Mutating a Minibinder Against a PD-(D/E)XK Nuclease Domain

The target was a PD-(D/E)XK nuclease domain-containing protein from Hyphomicrobiales, and its binding site was a largely helical surface bordered by strands and loops. All structures and binding effects described here were computed and would need confirmation by experiment.

Target sequence: MSETGGGRANQSGRSLEKMVEGLLLGHGYGKVSKREIQKHIIAGEPVFTTQYLIGQTIYNLDLKIDFFVYHPSKYPDGLIIECKWQQAGGSVDEKYPYLVANLLKTQKSAIIVLDGGGFRPGAQKWLEDQALKNDKLTVFDLVAFTQWANNGNL

Starting binder sequence: QDEDEKEFLSYMSKRMMLLIKSYAKEVAKRNPKSAKKVKKFRRKFEKAKNKNEDEMIKFFMSFTRFAREQ

Co-folded model of the target and the binder:
Amino acid sequence: MSETGGGRANQSGRSLEKMVEGLLLGHGYGKVSKREIQKHIIAGEPVFTTQYLIGQTIYNLDLKIDFFVYHPSKYPDGLIIECKWQQAGGSVDEKYPYLVANLLKTQKSAIIVLDGGGFRPGAQKWLEDQALKNDKLTVFDLVAFTQWANNGNL
Amino acid sequence: QDEDEKEFLSYMSKRMMLLIKSYAKEVAKRNPKSAKKVKKFRRKFEKAKNKNEDEMIKFFMSFTRFAREQ
Repeated sequence: MSETGGGRANQSGRSLEKMVEGLLLGHGYGKVSKREIQKHIIAGEPVFTTQYLIGQTIYNLDLKIDFFVYHPSKYPDGLIIECKWQQAGGSVDEKYPYLVANLLKTQKSAIIVLDGGGFRPGAQKWLEDQALKNDKLTVFDLVAFTQWANNGNL
Repeated sequence: QDEDEKEFLSYMSKRMMLLIKSYAKEVAKRNPKSAKKVKKFRRKFEKAKNKNEDEMIKFFMSFTRFAREQ
């Protein structure tokens, strides 16, 4: 069983996701099930869902994203939010190139919320460079994401 | 477990305090009447910051709702 190290990393990542969920709720987005989200989009309601099947990876496997967000005027084509937590040691930042490739393949606006403070500098720099190169990709830590949202962007 | 939660709370508490302080400065410029309310949220955060993740998340949701309304 992986009741120790693996559980710790997953729990902190879930906590980051819960913080982002709280931000969405606080900005007036309704949480809906992935099966119901199209109904709410048609109704023009600001909504989000979690663990949403958005399409396929670059390997043609199912691609699930942490958050799919709709706003009738701000994000009429949707917004993807992915959360990555790394505080110390681990393999999270090794997966950034795969994450970026999959997000870019969707051709949707995507935000990566990157926090925990333990990312290798080269990996973080690389990810930030990808965001600079692609208008549809943005990288924030949680504080920056909150500030950006509070400035009217979410 | 308890150590992961303590590390998360410690790290995020520092981050949230910076956020609250930055927001208080912005509010003072745009809407001075709201400065008192931000002080109240700051005090709520001080009480909640080292309790548990659920209380921190509840505070964060309340604060972001308040911030949207300003």

The site combined a hydrophobic patch (target M19, L23, W85, L142 and V143) with an acidic edge (target D115 and D141). The binder's first helix laid F8, Y11 and M12 against target W85 and paired R15 with target D141. Its third helix followed the target from S15 to H27.

1. The Q1A/Y11W mutant left computed binding about the same. Like tyrosine, the tryptophan covered target W85, G116 and G117 and hydrogen-bonded to D115, suggesting that either ring could serve. A1 gave up only a marginal contact with target Q11. The starting design remained the current lead.

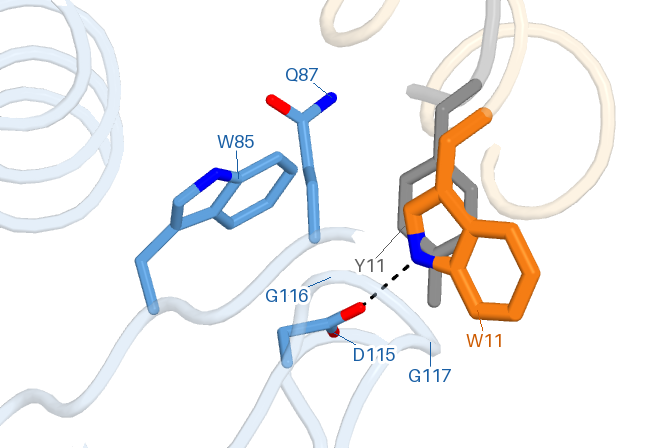
Binder Y11W is shown with the old side chain in gray, the new one in orange, and target W85, Q87, D115, G116 and G117 in blue. The close-ups each come from a single predicted structure, whose polar contacts are dashed; a bond that most other predictions lack is treated as absent in the text.

2. R15K was also predicted to have little effect. Lysine preserved the salt bridge to target D141 and the contact with V143, and added a bridge to D115, while binder M56 lost target M19. Either positive side chain seemed to suit the acidic edge, and the mutation was not kept.

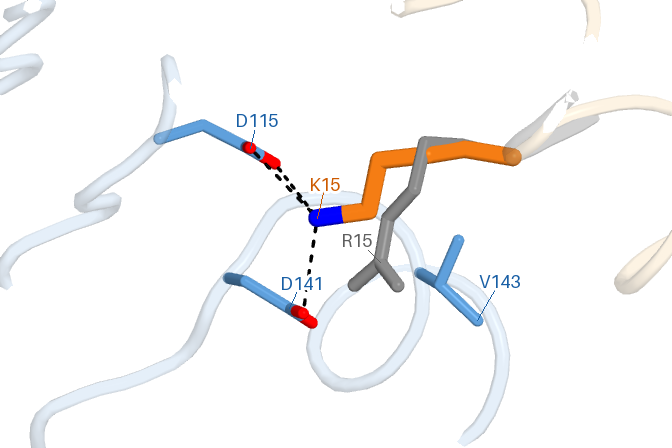
Binder R15K is shown with target D115, D141 and V143.

3. With Y11T/F60L, computed binding went down. Threonine still met target W85 but no longer reached D115, G116 or G117, and leucine held target M19 and L23 but lost T146. Both mutations replaced a ring with a smaller group, so lost coverage was a likely cause, though neither could be singled out.

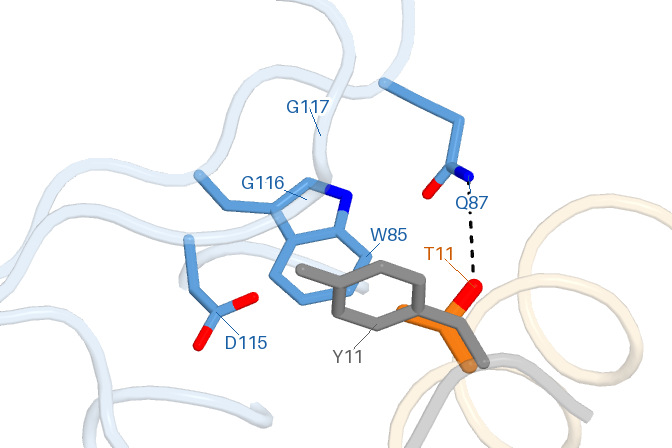
Binder Y11T appears beside target W85, D115, G116 and G117.

4. Q1N/F8Y/R15N/R68E was predicted to diminish binding sharply. The binder could not be placed reliably, leaving no new contacts to interpret. The mutations removed the charge that had paired with target D141, added a hydroxyl near target S15 and W85, and reversed a charge beside target H27. Any of these might have contributed.

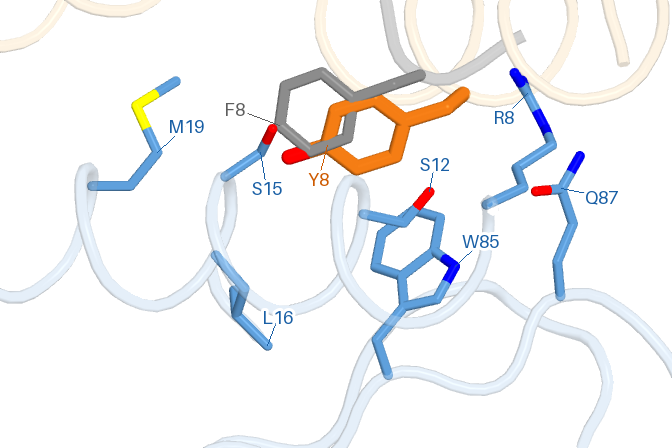
Binder F8Y is drawn with nearby target residues, including S15, M19 and W85.

5. M61K was predicted to boost binding, and this mutant became the current lead. Lysine lay against target G22 and L25 as methionine had, which its long hydrocarbon stem allows, and binder E53 gained a hydrogen bond to target Q11. These small differences did not clearly explain the gain.

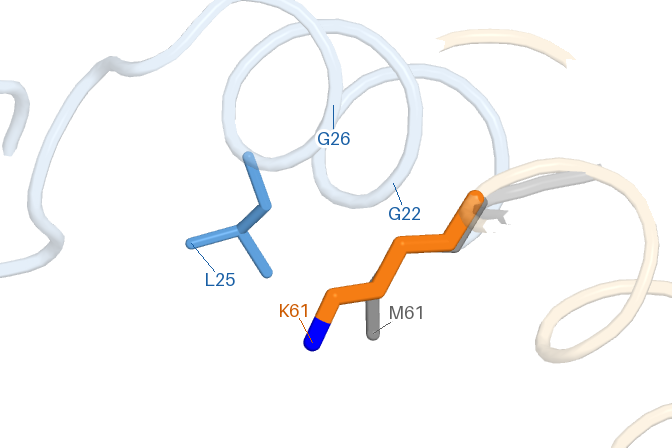
Binder M61K is shown with target G22, L25 and G26.

6. Computed binding went up with D2T/A67M, and both mutations were carried forward. Near the end of the third helix, methionine rested against target N150, which alanine had only grazed. In the binder's opening loop, T2 brushed target Q11, where aspartate had made no lasting contact. Methionine's reach may have helped, but it was not tested alone.

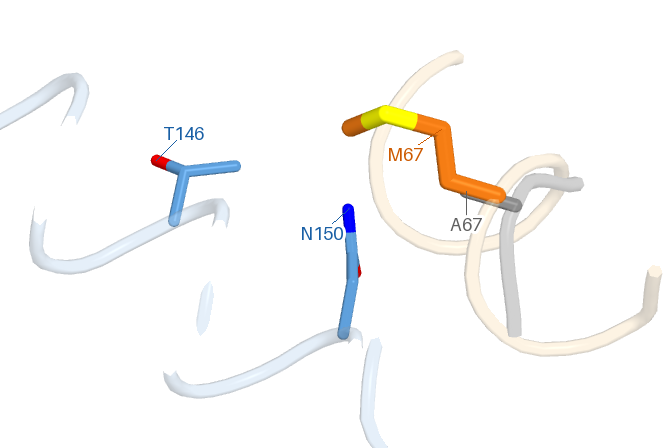
Binder A67M appears with target T146 and N150.

7. D4E/M16L raised computed binding and joined the current lead. D4 had formed a salt bridge with target R8, whereas the longer glutamate settled against target Q11 and S12, hydrogen-bonding to the serine's side chain and backbone. Binder L16 kept methionine's contact with target M19. The new hydrogen bonds offered a plausible, though unproven, explanation.

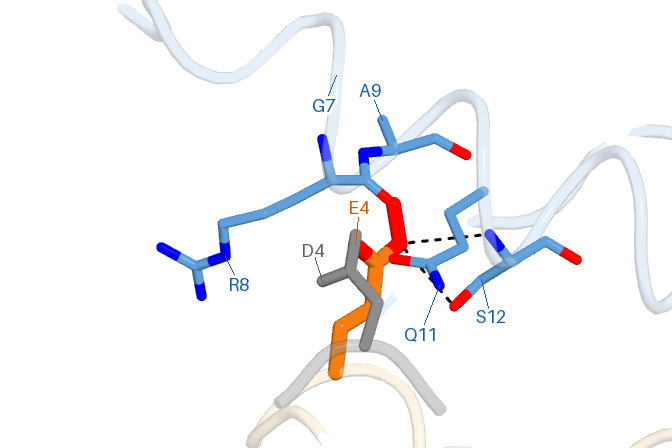
Binder D4E is shown near target R8, Q11 and S12.

8. For E4D/F8Y, computed binding went down steeply. The shorter aspartate lost the hydrogen bonds to target S12, and tyrosine also lost S12 while staying against target S15 and W85. Aspartate had been tolerated in earlier leads, so the size of the drop hinted that a hydroxyl was unwelcome at binder position 8.

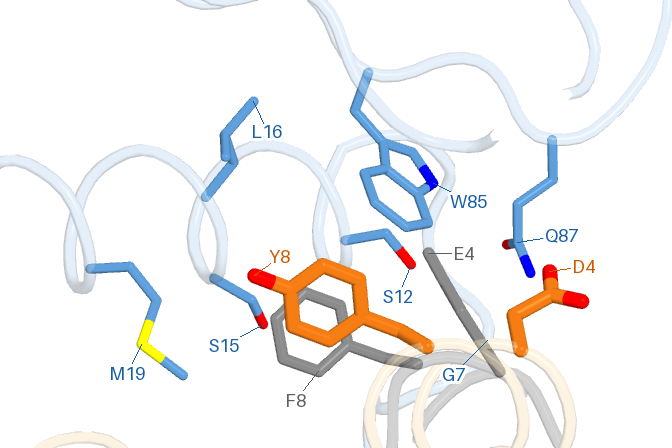
Binder E4D/F8Y is drawn with target residues including S12, S15, W85 and Q87.

9. K14P was predicted to diminish binding. Neither side chain made lasting contact with the target, but proline lacks the amide hydrogen needed within a helix. Distortion of the first helix could explain why binder E4 exchanged its side-chain hold on target S12 for a hydrogen bond from its own backbone.

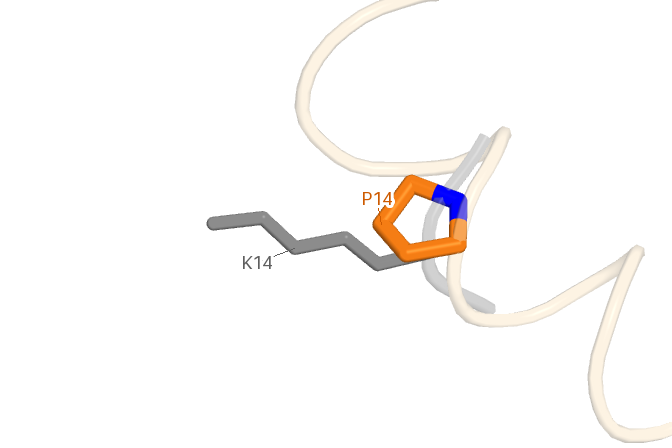
Binder K14P is shown with no target residue close enough to draw.

10. E7D/R15K/L16F/E53S lowered computed binding. Binder D7 gained a backbone hydrogen bond to target Q87, K15 bridged target D115 and D141, and F16 reached target L142. However, S53 lost the hydrogen bond to target S15, and binder M12 lost target M19 and L142, perhaps crowded by the new ring. Added contacts did not guarantee a predicted gain.

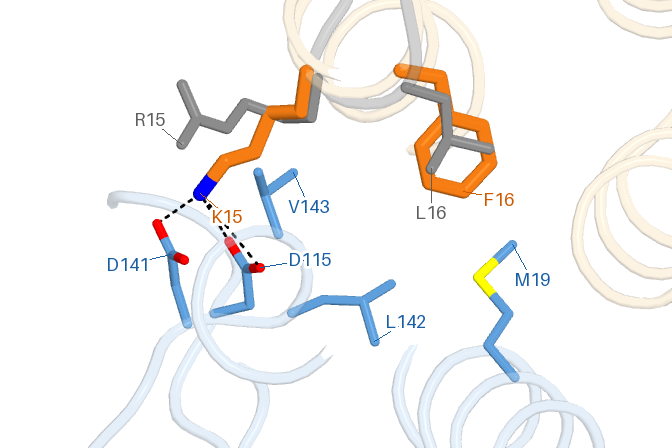
Binder R15K/L16F appears with target M19, D115, D141, L142 and V143.

11. L16V/R65A was predicted to diminish binding greatly. Valine, which is short and less suited to helices, no longer reached target M19. Alanine lost arginine's hydrogen bond to the backbone of target L25 and only skimmed G26. Trimming contacts from both helices at once probably accounted for the loss.

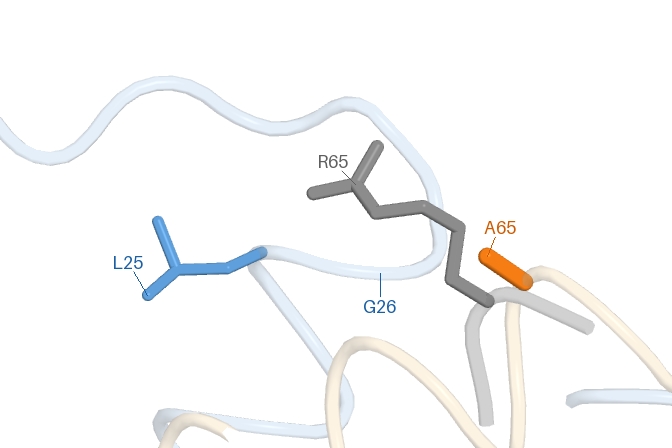
Binder R65A is shown beside target L25 and G26.

12. With F8M/R68Q, computed binding fell far below that of the current lead. Methionine kept target W85 but lost S12 and S15, and binder E4 also let go of target S12. Glutamine still touched and hydrogen-bonded to target H27, making loss of the rigid ring the likelier cause.

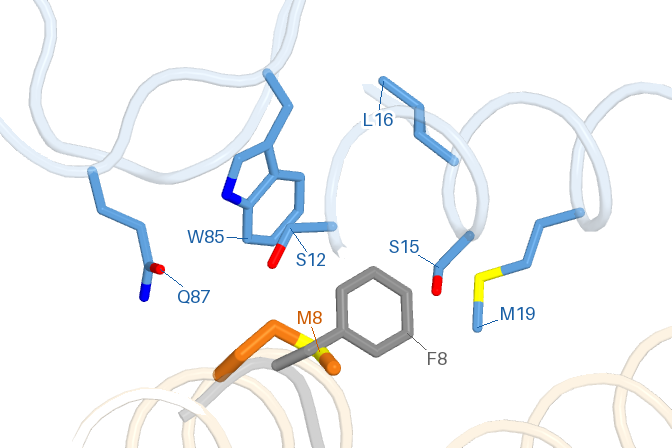
Binder F8M is drawn with target residues including S12, S15 and W85.

13. R15K/E53V/M56L/I57V was predicted to boost binding and became the current lead. K15 added a salt bridge to target D115 and contact with V143. V53 replaced a hydrogen bond to target S15 with nonpolar contact, L56 reached target M19 where methionine no longer did, and V57 retained target K18 and M19. Binder D54 also gained a salt bridge to target K18. Since R15K alone had been neutral earlier, the reshaped third helix probably contributed.

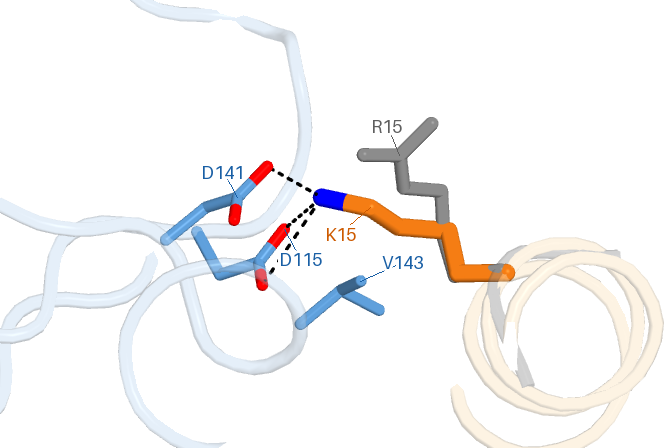
Binder R15K appears next to target D115, D141 and V143.

14. Computed binding went down drastically with F8R/Y11P/L16F/K61E. No dependable model of the complex emerged, so contacts could not explain the result. Likely causes included losing both rings that lay against target W85, placing a charge in a hydrophobic patch, and putting proline in the first helix.

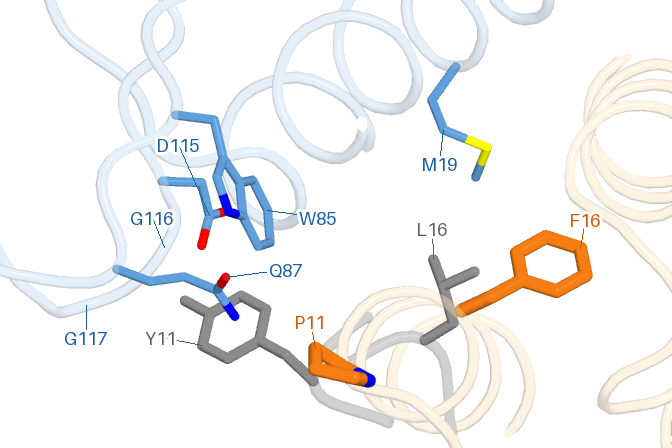
Binder Y11P/L16F is shown with target residues including M19, W85 and D115.

15. K14P/A24V was predicted to diminish binding. Neither position engaged the target steadily, before or after. Binder Y23 gained contact with target N150, but binder E4 again lost its side-chain hydrogen bonds to target S12. The resemblance to K14P alone suggested the same disturbance of the helix.

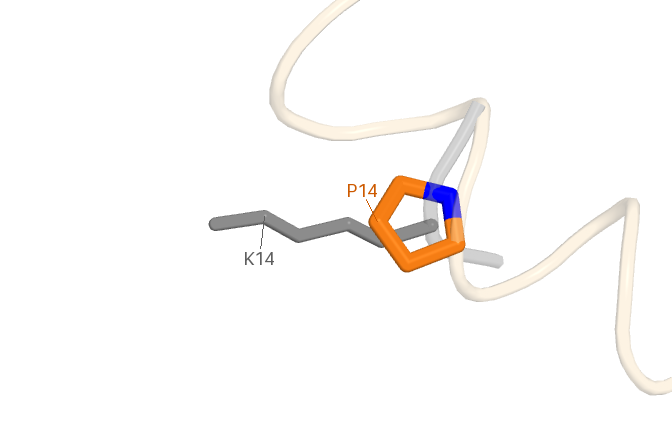
Binder K14P is drawn alone, as no target residue lies nearby.

16. R68L left computed binding essentially unchanged and was not adopted. Leucine stayed against target H27 without arginine's hydrogen bond to its backbone, and binder T64 lost target G26 and H27. The positive charge at this end of the helix thus appeared dispensable.

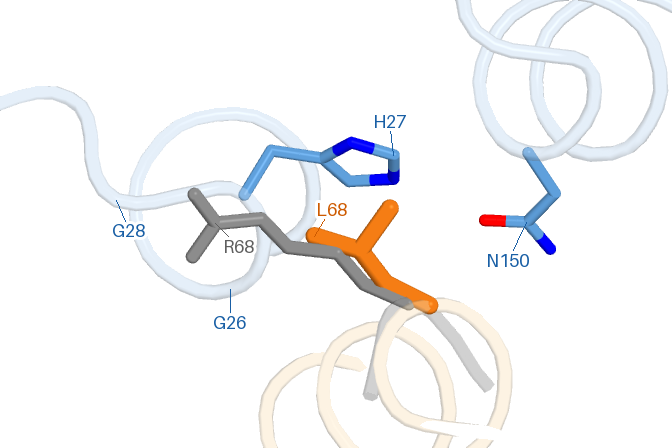
Binder R68L appears with target G26, H27, G28 and N150.

17. With E4D/V57L, computed binding went down. Aspartate still hydrogen-bonded to target S12 but lost Q11. Leucine kept target K18 and M19, yet the salt bridge from binder D54 to K18 disappeared, as did the contact of binder V53 with target S15. Shorter reach at one position or extra bulk at the other could have been responsible.

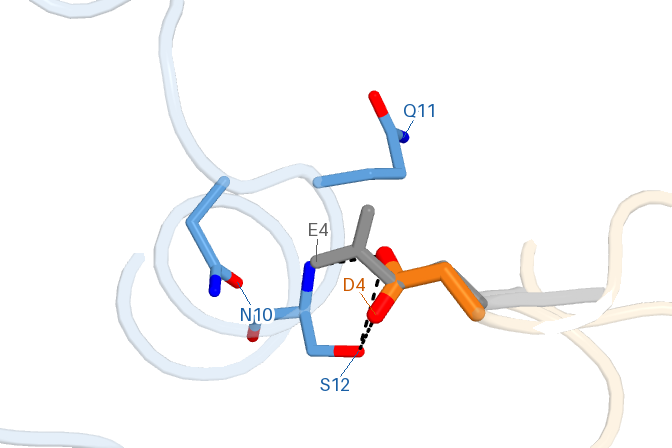
Binder E4D is shown with target N10, Q11 and S12.

The best design was mutant 13, which carried D2T/D4E/R15K/M16L/E53V/M56L/I57V/M61K/A67M and was predicted to bind far better than the starting design, with a confidently modelled interface.

Final binder sequence: QTEEEKEFLSYMSKKLMLLIKSYAKEVAKRNPKSAKKVKKFRRKFEKAKNKNVDELVKFFKSFTRFMREQ

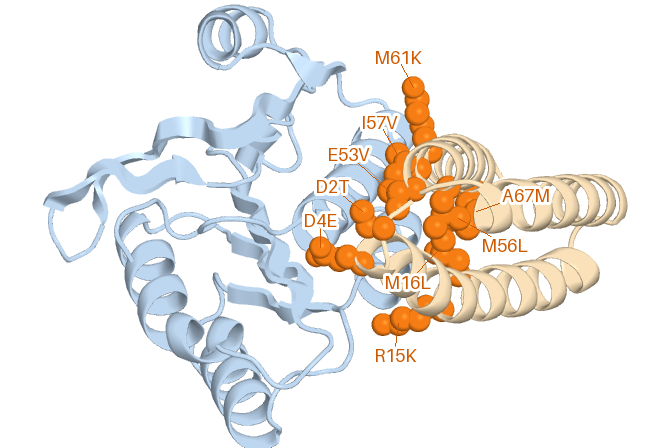
The whole final complex is shown with the target in pale blue, the binder in pale orange, and side chains that differ from the start as orange spheres.

On the binder's first helix, the predictions favored glutamate at position 4 to reach target Q11 and S12, and phenylalanine at 8 to lie among target S15, M19 and W85. Position 11 suited a hydrogen-bonding aromatic residue beside target D115, and position 15 a positive charge facing the acidic edge. Binder M12 and L19, never varied, covered target L142 and V143.

On the third helix, the predictions favored compact aliphatic residues at 53, 56 and 57 around target S15, K18 and M19, with binder F60 over the hydrophobic patch. Binder T64 and the long side chains of K61, R65 and M67 covered the rim at target L25, G26 and N150, while position 68 tolerated leucine. The changes to avoid were proline in the first helix, even away from the interface, and, judging from combined mutations, replacing binder F8 or trimming the final side chains at 4, 11, 16, 60 and 65.